# Side-chain swaps in a minibinder against a DUF5655 domain-containing protein

The target is a DUF5655 domain-containing protein from Actinomycetes.

Target sequence: MANAHWEEFTDGLDEDDLAKIWAFRSFCRKLPDVEERIHSADVTYARKRSFTSAYIKSHYLEIGIELQRAVTNPKPRTSFSTSKKVTMHRYSLRQLEDFDDSIQDLIIEAAETVGPGTR

Starting binder sequence: MPRYDFVLSLAGEFDMTLAEFIEFLRQELEEDRREGETNLTDAQIEAIIAYYRAEYRKTYGDDLQ

In silico complex, binder last:
Amino acid sequence: MANAHWEEFTDGLDEDDLAKIWAFRSFCRKLPDVEERIHSADVTYARKRSFTSAYIKSHYLEIGIELQRAVTNPKPRTSFSTSKKVTMHRYSLRQLEDFDDSIQDLIIEAAETVGPGTR
Amino acid sequence: MPRYDFVLSLAGEFDMTLAEFIEFLRQELEEDRREGETNLTDAQIEAIIAYYRAEYRKTYGDDLQ
């Protein structure tokens, strides 16, 4: 289904928030075999399973990254189990520069380890 | 309460159980208060959680547990 929610999701965002969400989108769309799912308040990326998502909070971008391990560096804002083997990690990006190689590497790991959907 | 509807949406995207959803929702409510985005009391936080527990059940039933 073509998803028209991107305009709704991004409506009213200032330039800095737009830059952050576009950087996230541009990076994730380059990952192999991903499906983009845009909702009114978030964007989510999946292969066979969802592995990362983002939404805008007041003046920062919140990214969720699912991994088969608990990550302490870079330290997430919070983390919690979403299955026996998978932990959701939440990262808050206040500046565009916070979307750096370390965060991007975690998203790649999520796509390779959680995205395939094998138990 | 539309502010936390995204949490309910993500519960479906990530196949969260009710317990996992409530944990996530509580963390988001507490973080918003810590950041000054809301001034909710503990009682108001519990009321919002109760509302979204019902919304989860209406949306997903028990099949995600």
């Amino acid at each position: 289904m073509a998803n028209a929610h991107w305009e709704e999701f991004t409506d009213g965002l200032d330039e800095d928030d737009l830059a952050k969400i576009w950087a996230f989108r541009s990076f994730c769309r380059k990952l192999p075999d991903v499906e983009e799912r845009i909702h009114s308040a978030d964007v989510t990326y999946a292969r066979k399973r969802s592995f990362t998502s983002a939404y805008i909070k007041s003046h920062y971008l919140e990214i969720g990254i699912e991994l088969q391990r608990a990550v302490t560096n870079p330290k997430p804002r919070t983390s919690f189990s979403t299955s026996k083997k998978v932990t959701m990690h939440r990262y808050s990006l206040r500046q565009l520069e916070d979307f750096d190689d370390s965060i991007q590497d975690l998203i790649i790991e999520a796509a390779e380890t959680v995205g395939p959907g094998t138990r | 309460m539309p502010r936390y509807d995204f949490v309910l949406s993500l519960a479906g995207e990530f196949d969260m159980t009710l317990a996992e959803f409530i944990e996530f929702l509580r963390q988001e409510l507490e973080e918003d208060r810590r950041e000054g985005e809301t001034n909710l009391t503990d009682a108001q936080i519990e009321a919002i959680i109760a509302y979204y527990r019902a919304e989860y059940r209406k949306t997903y039933g028990d099949d995600l547990q």

All structures and outcomes here are computed predictions rather than measurements.

## Variant 1: F24Y

Once F24Y is introduced, the predicted interaction with the target persists essentially unaltered. In binder helix 2, F24 lies against target F80 and R90; tyrosine keeps F80 and meets M88 in place of R90. The shared aromatic ring probably makes the two interchangeable. The starting design remains the current lead.

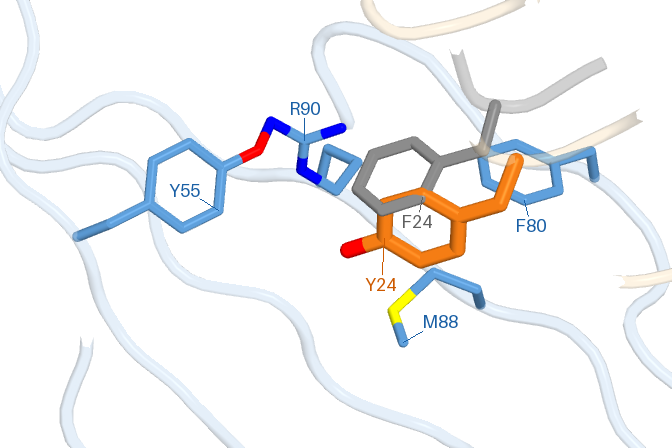
F24Y near target Y55, F80, M88 and R90, with the old side chain gray, the new one orange and target residues blue. Each close-up shows one of several predicted models, with close polar atoms joined by dashes; only those that persist from model to model count as bonds in the text.

## Variant 2: F6D+F24L

Owing to F6D+F24L, the modelled complex weakens. In the current lead, F6 in helix 1 rests on target Y55, and F24 on target F80 and R90. The variant cannot be placed reliably. Loss of aromatic packing is a plausible cause, but this pair does not separate the two swaps.

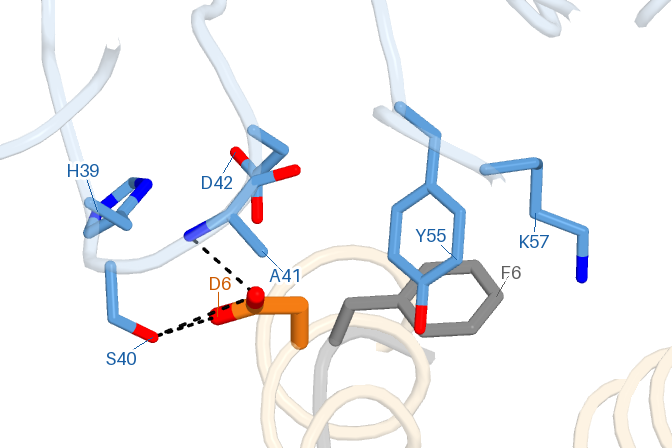
F6D with target A41, D42, Y55 and K57.

## Variant 3: F6D+E31S

Our model suggests that F6D+E31S hinders recognition of the target. Binder E31, in helix 2, only grazes target Y60 and R77, whereas binder F6 sits against target Y55. Again no dependable binding arrangement emerges. The recurrence casts suspicion on F6D, although neither pair isolates it.

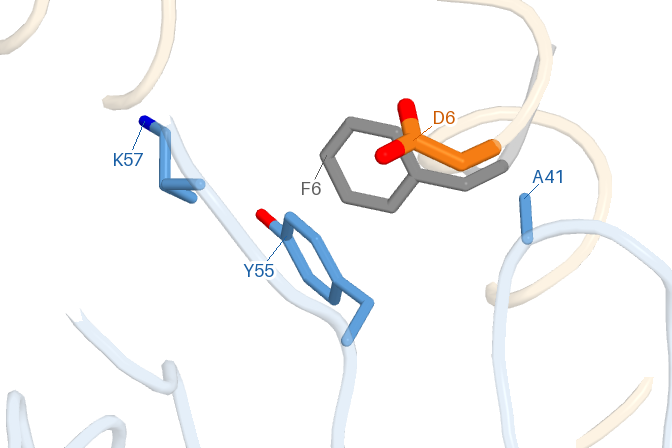
F6D beside target A41, Y55 and K57.

## Variant 4: E20G

The predicted binding verdict for E20G is a large improvement. In binder helix 2, E20 leans on target T82, while glycine just brushes F80 and S81. Binder loop residue T17 gains a backbone-to-backbone hydrogen bond with target T82, suggesting that removing the side chain lets the main chains approach. E20G is carried forward.

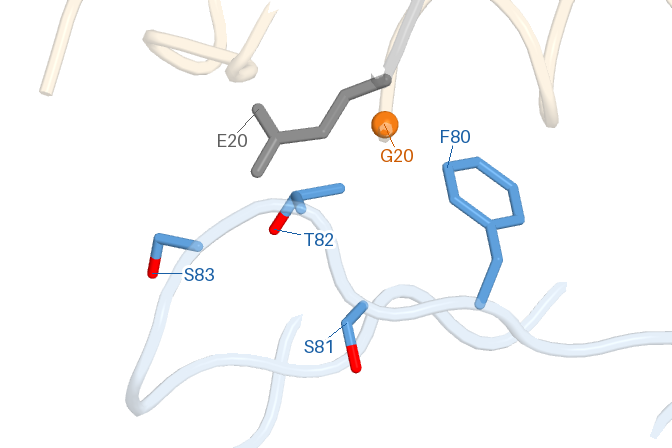
E20G alongside target F80, S81, T82 and S83.

## Variant 5: Q27H

Q27H makes the binder bind the target better in the prediction. At this helix 2 position, both glutamine and histidine touch target T78 and hydrogen-bond to it. Elsewhere, binder E13 regains a hydrogen bond to target S50 that was lost with E20G. The unchanged local contacts do not explain the gain. Q27H joins E20G in the current lead.

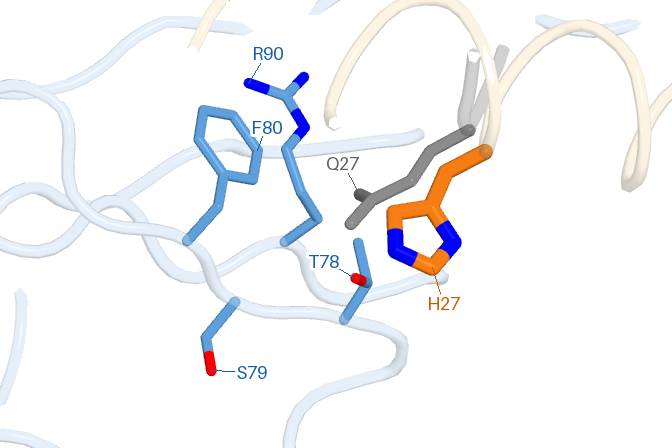
Q27H with target T78, S79, F80 and R90.

## Variant 6: S9R

Once S9R is introduced, the computed interaction stays about the same. Binder S9, in helix 1, has no persistent partner. Arginine reaches target H39, with packing and a hydrogen bond, and forms a salt bridge with D42. However, binder L10 and E13 lose their packing against target D42 and H39, respectively, which may cancel the benefit. The swap is not kept.

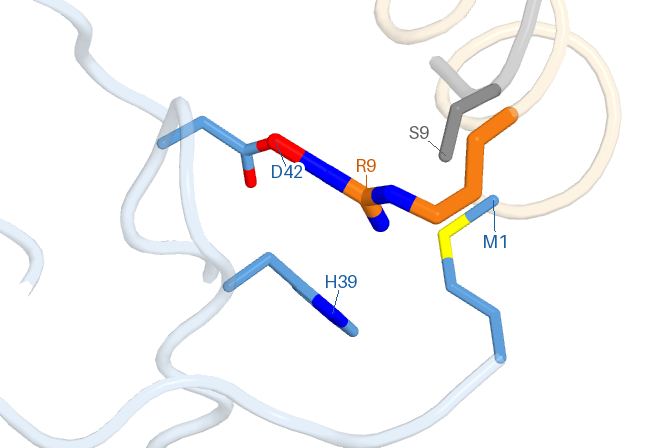
S9R near target H39 and D42.

## Variant 7: E13D+E28F

Owing to E13D+E28F, the predicted complex weakens greatly. In binder helix 1, the shorter D13 keeps only a backbone hydrogen bond to target S50, losing the other S50 bond, the R37 salt bridge and the H39 contact. In helix 2, F28 still touches target Y55 but cannot hydrogen-bond to it or pair with K57. Either set of polar losses could be responsible.

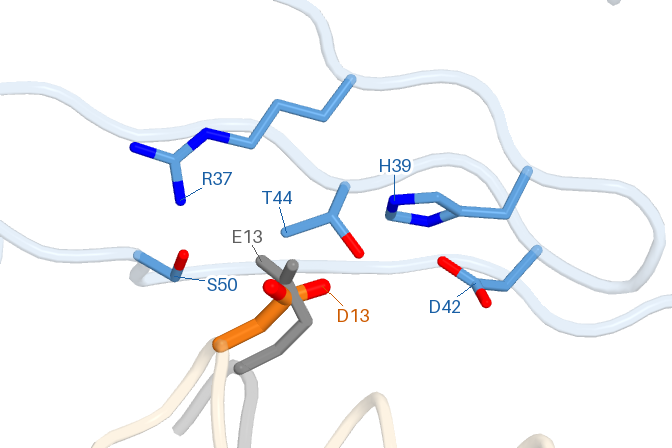
E13D with target R37, H39, T44 and S50.

## Variant 8: E37K

Our model suggests that E37K severely hinders recognition of the target. This binder loop position hydrogen-bonds to target S58 before and after, but binder E35 loses target Y60 and R94, and binder E28 loses its packing against target Y55. A positive charge may be unwelcome near target K57 and R94, unsettling the neighbouring contacts.

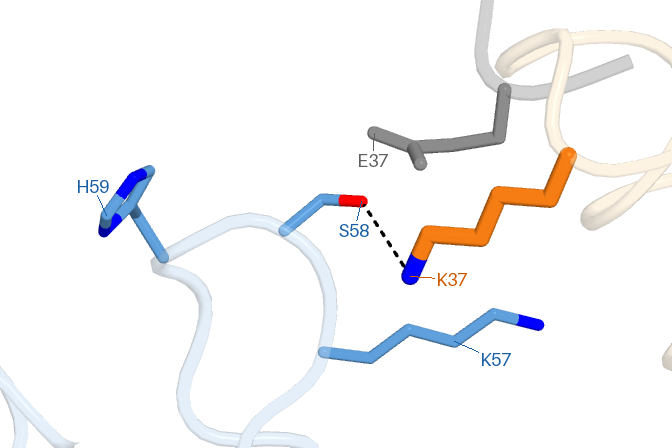
E37K beside target K57, S58 and H59.

## Variant 9: M16Y

For M16Y, the computed verdict is much worse binding. Binder M16, in the loop between helices 1 and 2, touches target T82. Tyrosine adds target F80 and M88, while binder L10 loses target D42. The contacts do not explain so large a drop; perhaps the rigid ring fits less easily than flexible methionine.

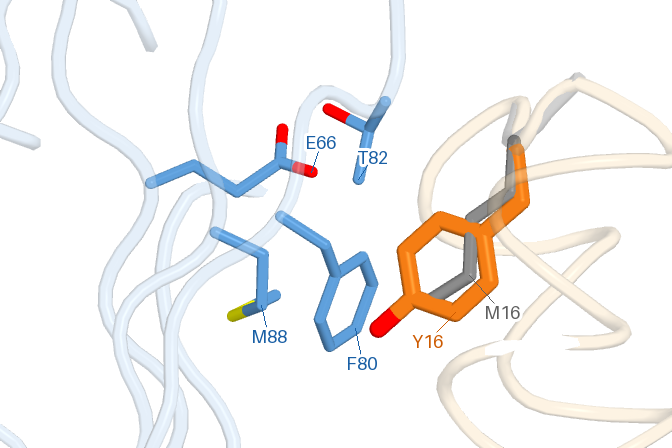
M16Y among target E66, F80, T82 and M88.

## Variant 10: F6K

F6K is predicted to make the binder bind the target far worse. Binder F6 nestles against target A41 and Y55, and with lysine the model finds no trustworthy placement. This swap isolates position 6. Together with the F6D pairs, it suggests that the patch needs a hydrophobic side chain and tolerates neither charge.

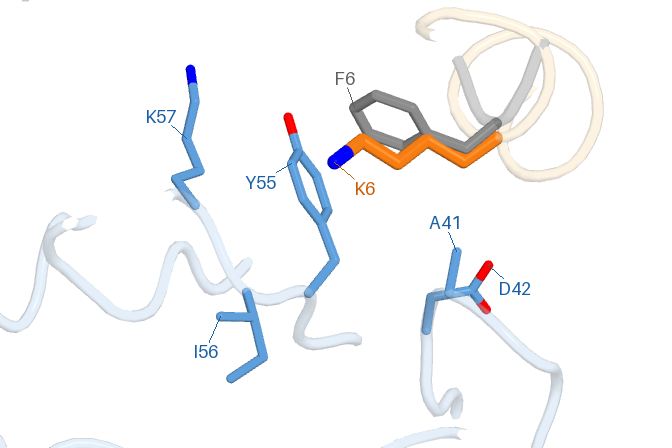
F6K with target A41, D42, Y55 and K57.

## Variant 11: E23R

Once E23R is introduced, the modelled interaction weakens. Either side chain at this helix 2 position lies against target F80. However, hydrogen bonds disappear between binder H27 and target T78, and between the binder's F14 and target R49, the latter a backbone bond. Arginine may shift how the binder sits on this arginine-rich surface.

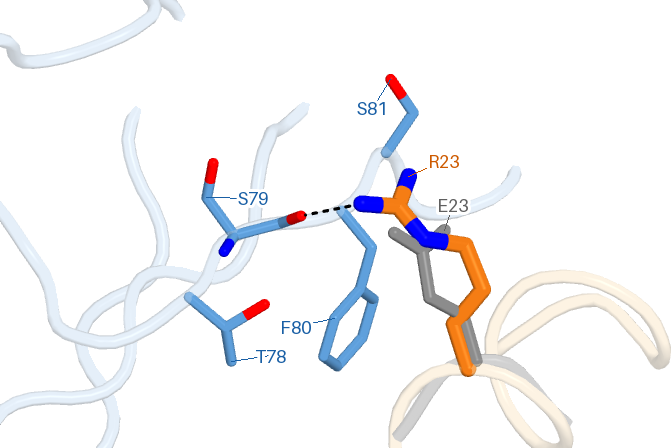
E23R alongside target T78, S79, F80 and S81.

## Variant 12: F24L

Owing to F24L, the computed complex weakens. Leucine still meets target F80 and R90, but its neighbours rearrange. Binder H27 switches its hydrogen bond from target T78 to E62, and binder E28 trades its hydrogen bond to target Y55 for a salt bridge with R90. Since tyrosine is tolerated, the site appears to prefer a flat aromatic ring.

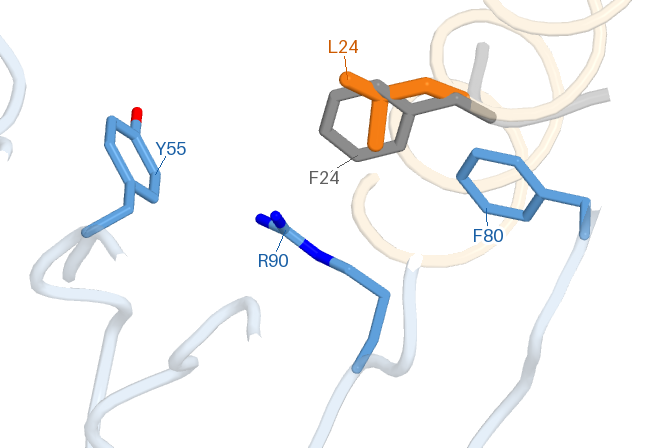
F24L with target Y55, F80 and R90.

## Variant 13: R34E

Our model suggests that R34E enhances recognition of the target. Binder R34, in helix 2, makes no lasting contact, whereas glutamate forms a salt bridge with target R77. The gain could reflect this new attraction or relief of repulsion between the arginines. The current lead becomes E20G+Q27H+R34E.

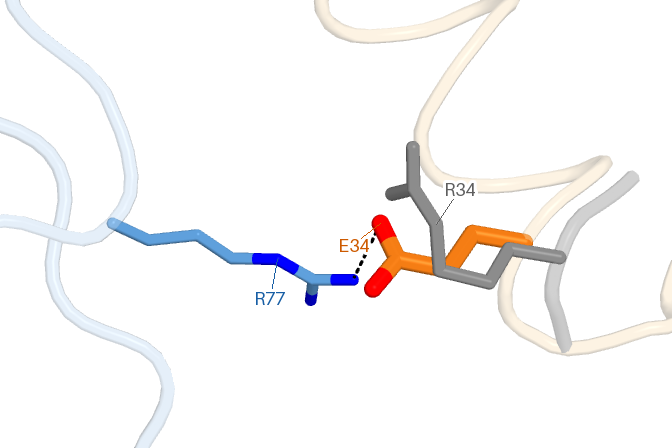
R34E beside target R77.

## Variant 14: E35D

The predicted binding verdict for E35D is steady. Binder E35, in helix 2, touches target Y60 and pairs with R77 and R94. The shorter aspartate loses R94 but keeps R77 and Y60, adding a hydrogen bond to Y60 and contact with target S58. These changes seem to balance, and the current lead retains E35.

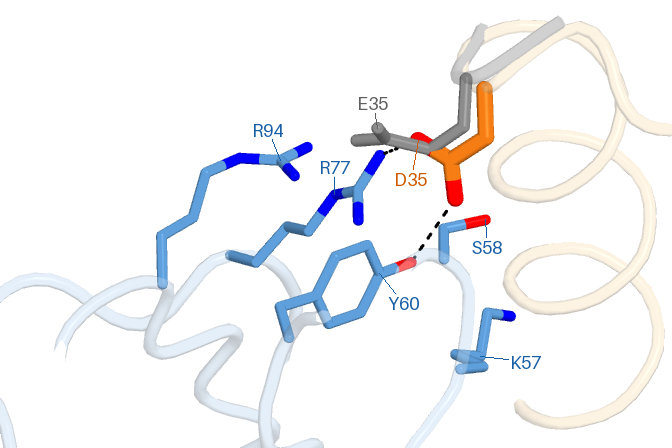
E35D among target S58, Y60, R77 and R94.

## Variant 15: E34Q

With E34Q, the binder is expected to bind the target about as well as before. The salt bridge from binder E34 to target R77 becomes a hydrogen bond. A neutral amide thus appears sufficient, implying that negative charge is not essential here. E34 stays in the current lead.

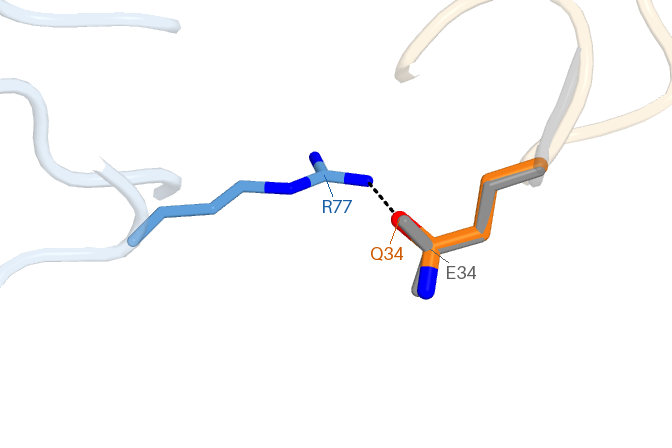
E34Q beside target R77.

## Variant 16: D15Q+H27Q

Once D15Q+H27Q is introduced, the predicted interaction strengthens. Binder loop residue D15 only skims target T82, whereas Q15 hydrogen-bonds to target R49. Binder H27, which now simply rests on target T78 and F80, reverts to glutamine and hydrogen-bonds to T78, R90 and the S79 backbone.

Both swaps are carried forward, and neither can take sole credit. Histidine outranks glutamine in variant 5, so the preference at position 27 may depend on its surroundings, or Q15 may outweigh a cost.

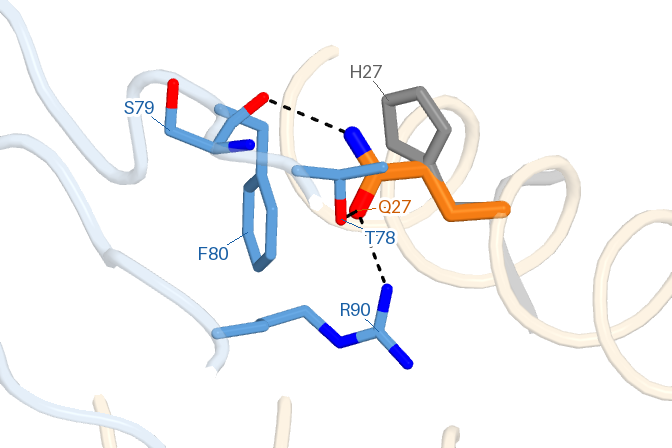
H27Q with target T78, S79, F80 and R90.

## Variant 17: F14A

Owing to F14A, the modelled complex weakens. Binder F14, in helix 1, covers a patch formed by target T44, S50, F51, T52, S53, E66 and M88. Alanine makes only backbone hydrogen bonds, to target R49 and S50. Its methyl group is probably too small to replace the ring's broad packing.

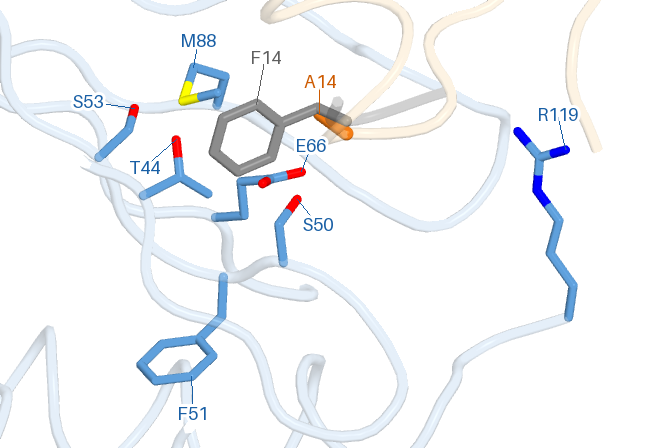
F14A among target T44, S50, F51, S53, E66 and M88.

## Variant 18: E13W+M16Q

Our model suggests that E13W+M16Q strongly hinders recognition of the target. Binder E13 engages target R37, H39 and S50, and binder M16 lies against target F80 and T82. The variant has no reliable docked structure. Tryptophan removes a charge and adds bulk, while glutamine makes a hydrophobic contact polar; either could contribute.

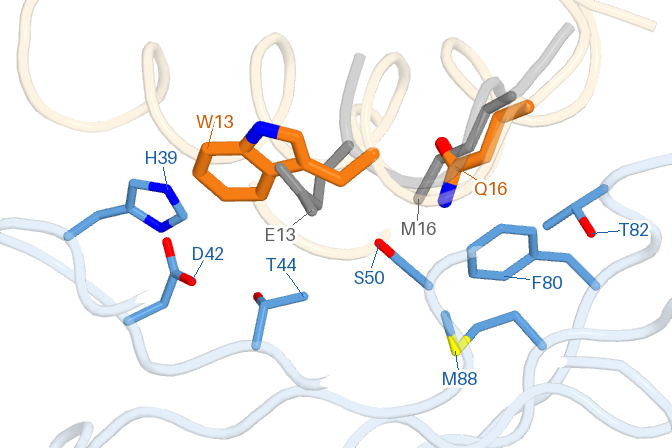
E13W+M16Q with target H39, S50, F80, T82 and M88.

## Variant 19: E34D

E34D leaves predicted binding much the same. Binder E34 pairs with target R77, but aspartate holds no consistent contact. The salt bridge therefore looks dispensable, and the benefit of R34E most likely comes from removing arginine. The swap is not adopted.

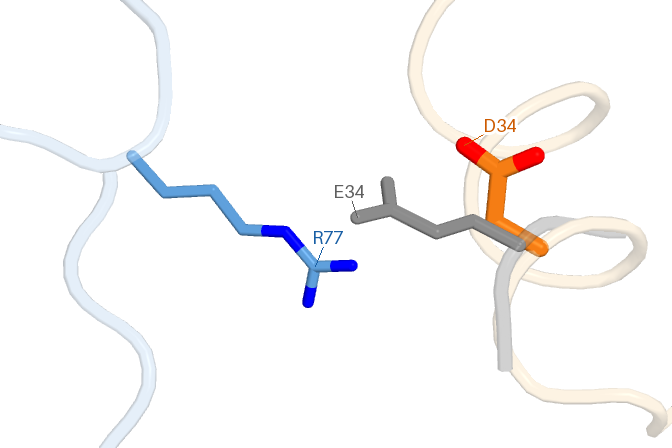
E34D beside target R77.

## What the predictions favor

The best design overall is variant 16, which differs from the start by D15Q+E20G+R34E. It ranks far above the starting design, and its interface is confidently predicted.

Final binder sequence: MPRYDFVLSLAGEFQMTLAGFIEFLRQELEEDREEGETNLTDAQIEAIIAYYRAEYRKTYGDDLQ

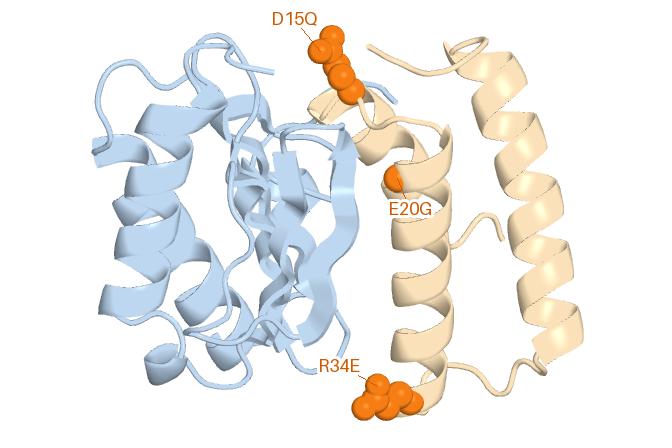
The whole final complex, with the target pale blue, the binder pale orange and side chains that differ from the start as orange spheres.

The predictions favor aromatic anchors on the target's strands and adjoining loops: binder F6 against target A41 and Y55, binder F14 on the patch around target F51 and M88, and phenylalanine or tyrosine at binder position 24 against target F80.

Around these anchors, they favor acidic side chains facing basic ones. Binder E13 pairs with target R37, binder E28 and D32 with target K57, and either acid at binder position 35 with target R77. E13 and E28 are changed only in combinations, and D32 is untested. Glutamines at binder positions 15 and 27 supply hydrogen bonds, while glycine at 20 appears to leave room for backbone pairing with target T82.

In the binder, the predictions disfavor charge at position 6, alanine at 14, tyrosine at 16, leucine at 24 and positive charge at 23, 34 or 37. They do not reliably reward extra contacts, particularly when existing ones are lost in exchange.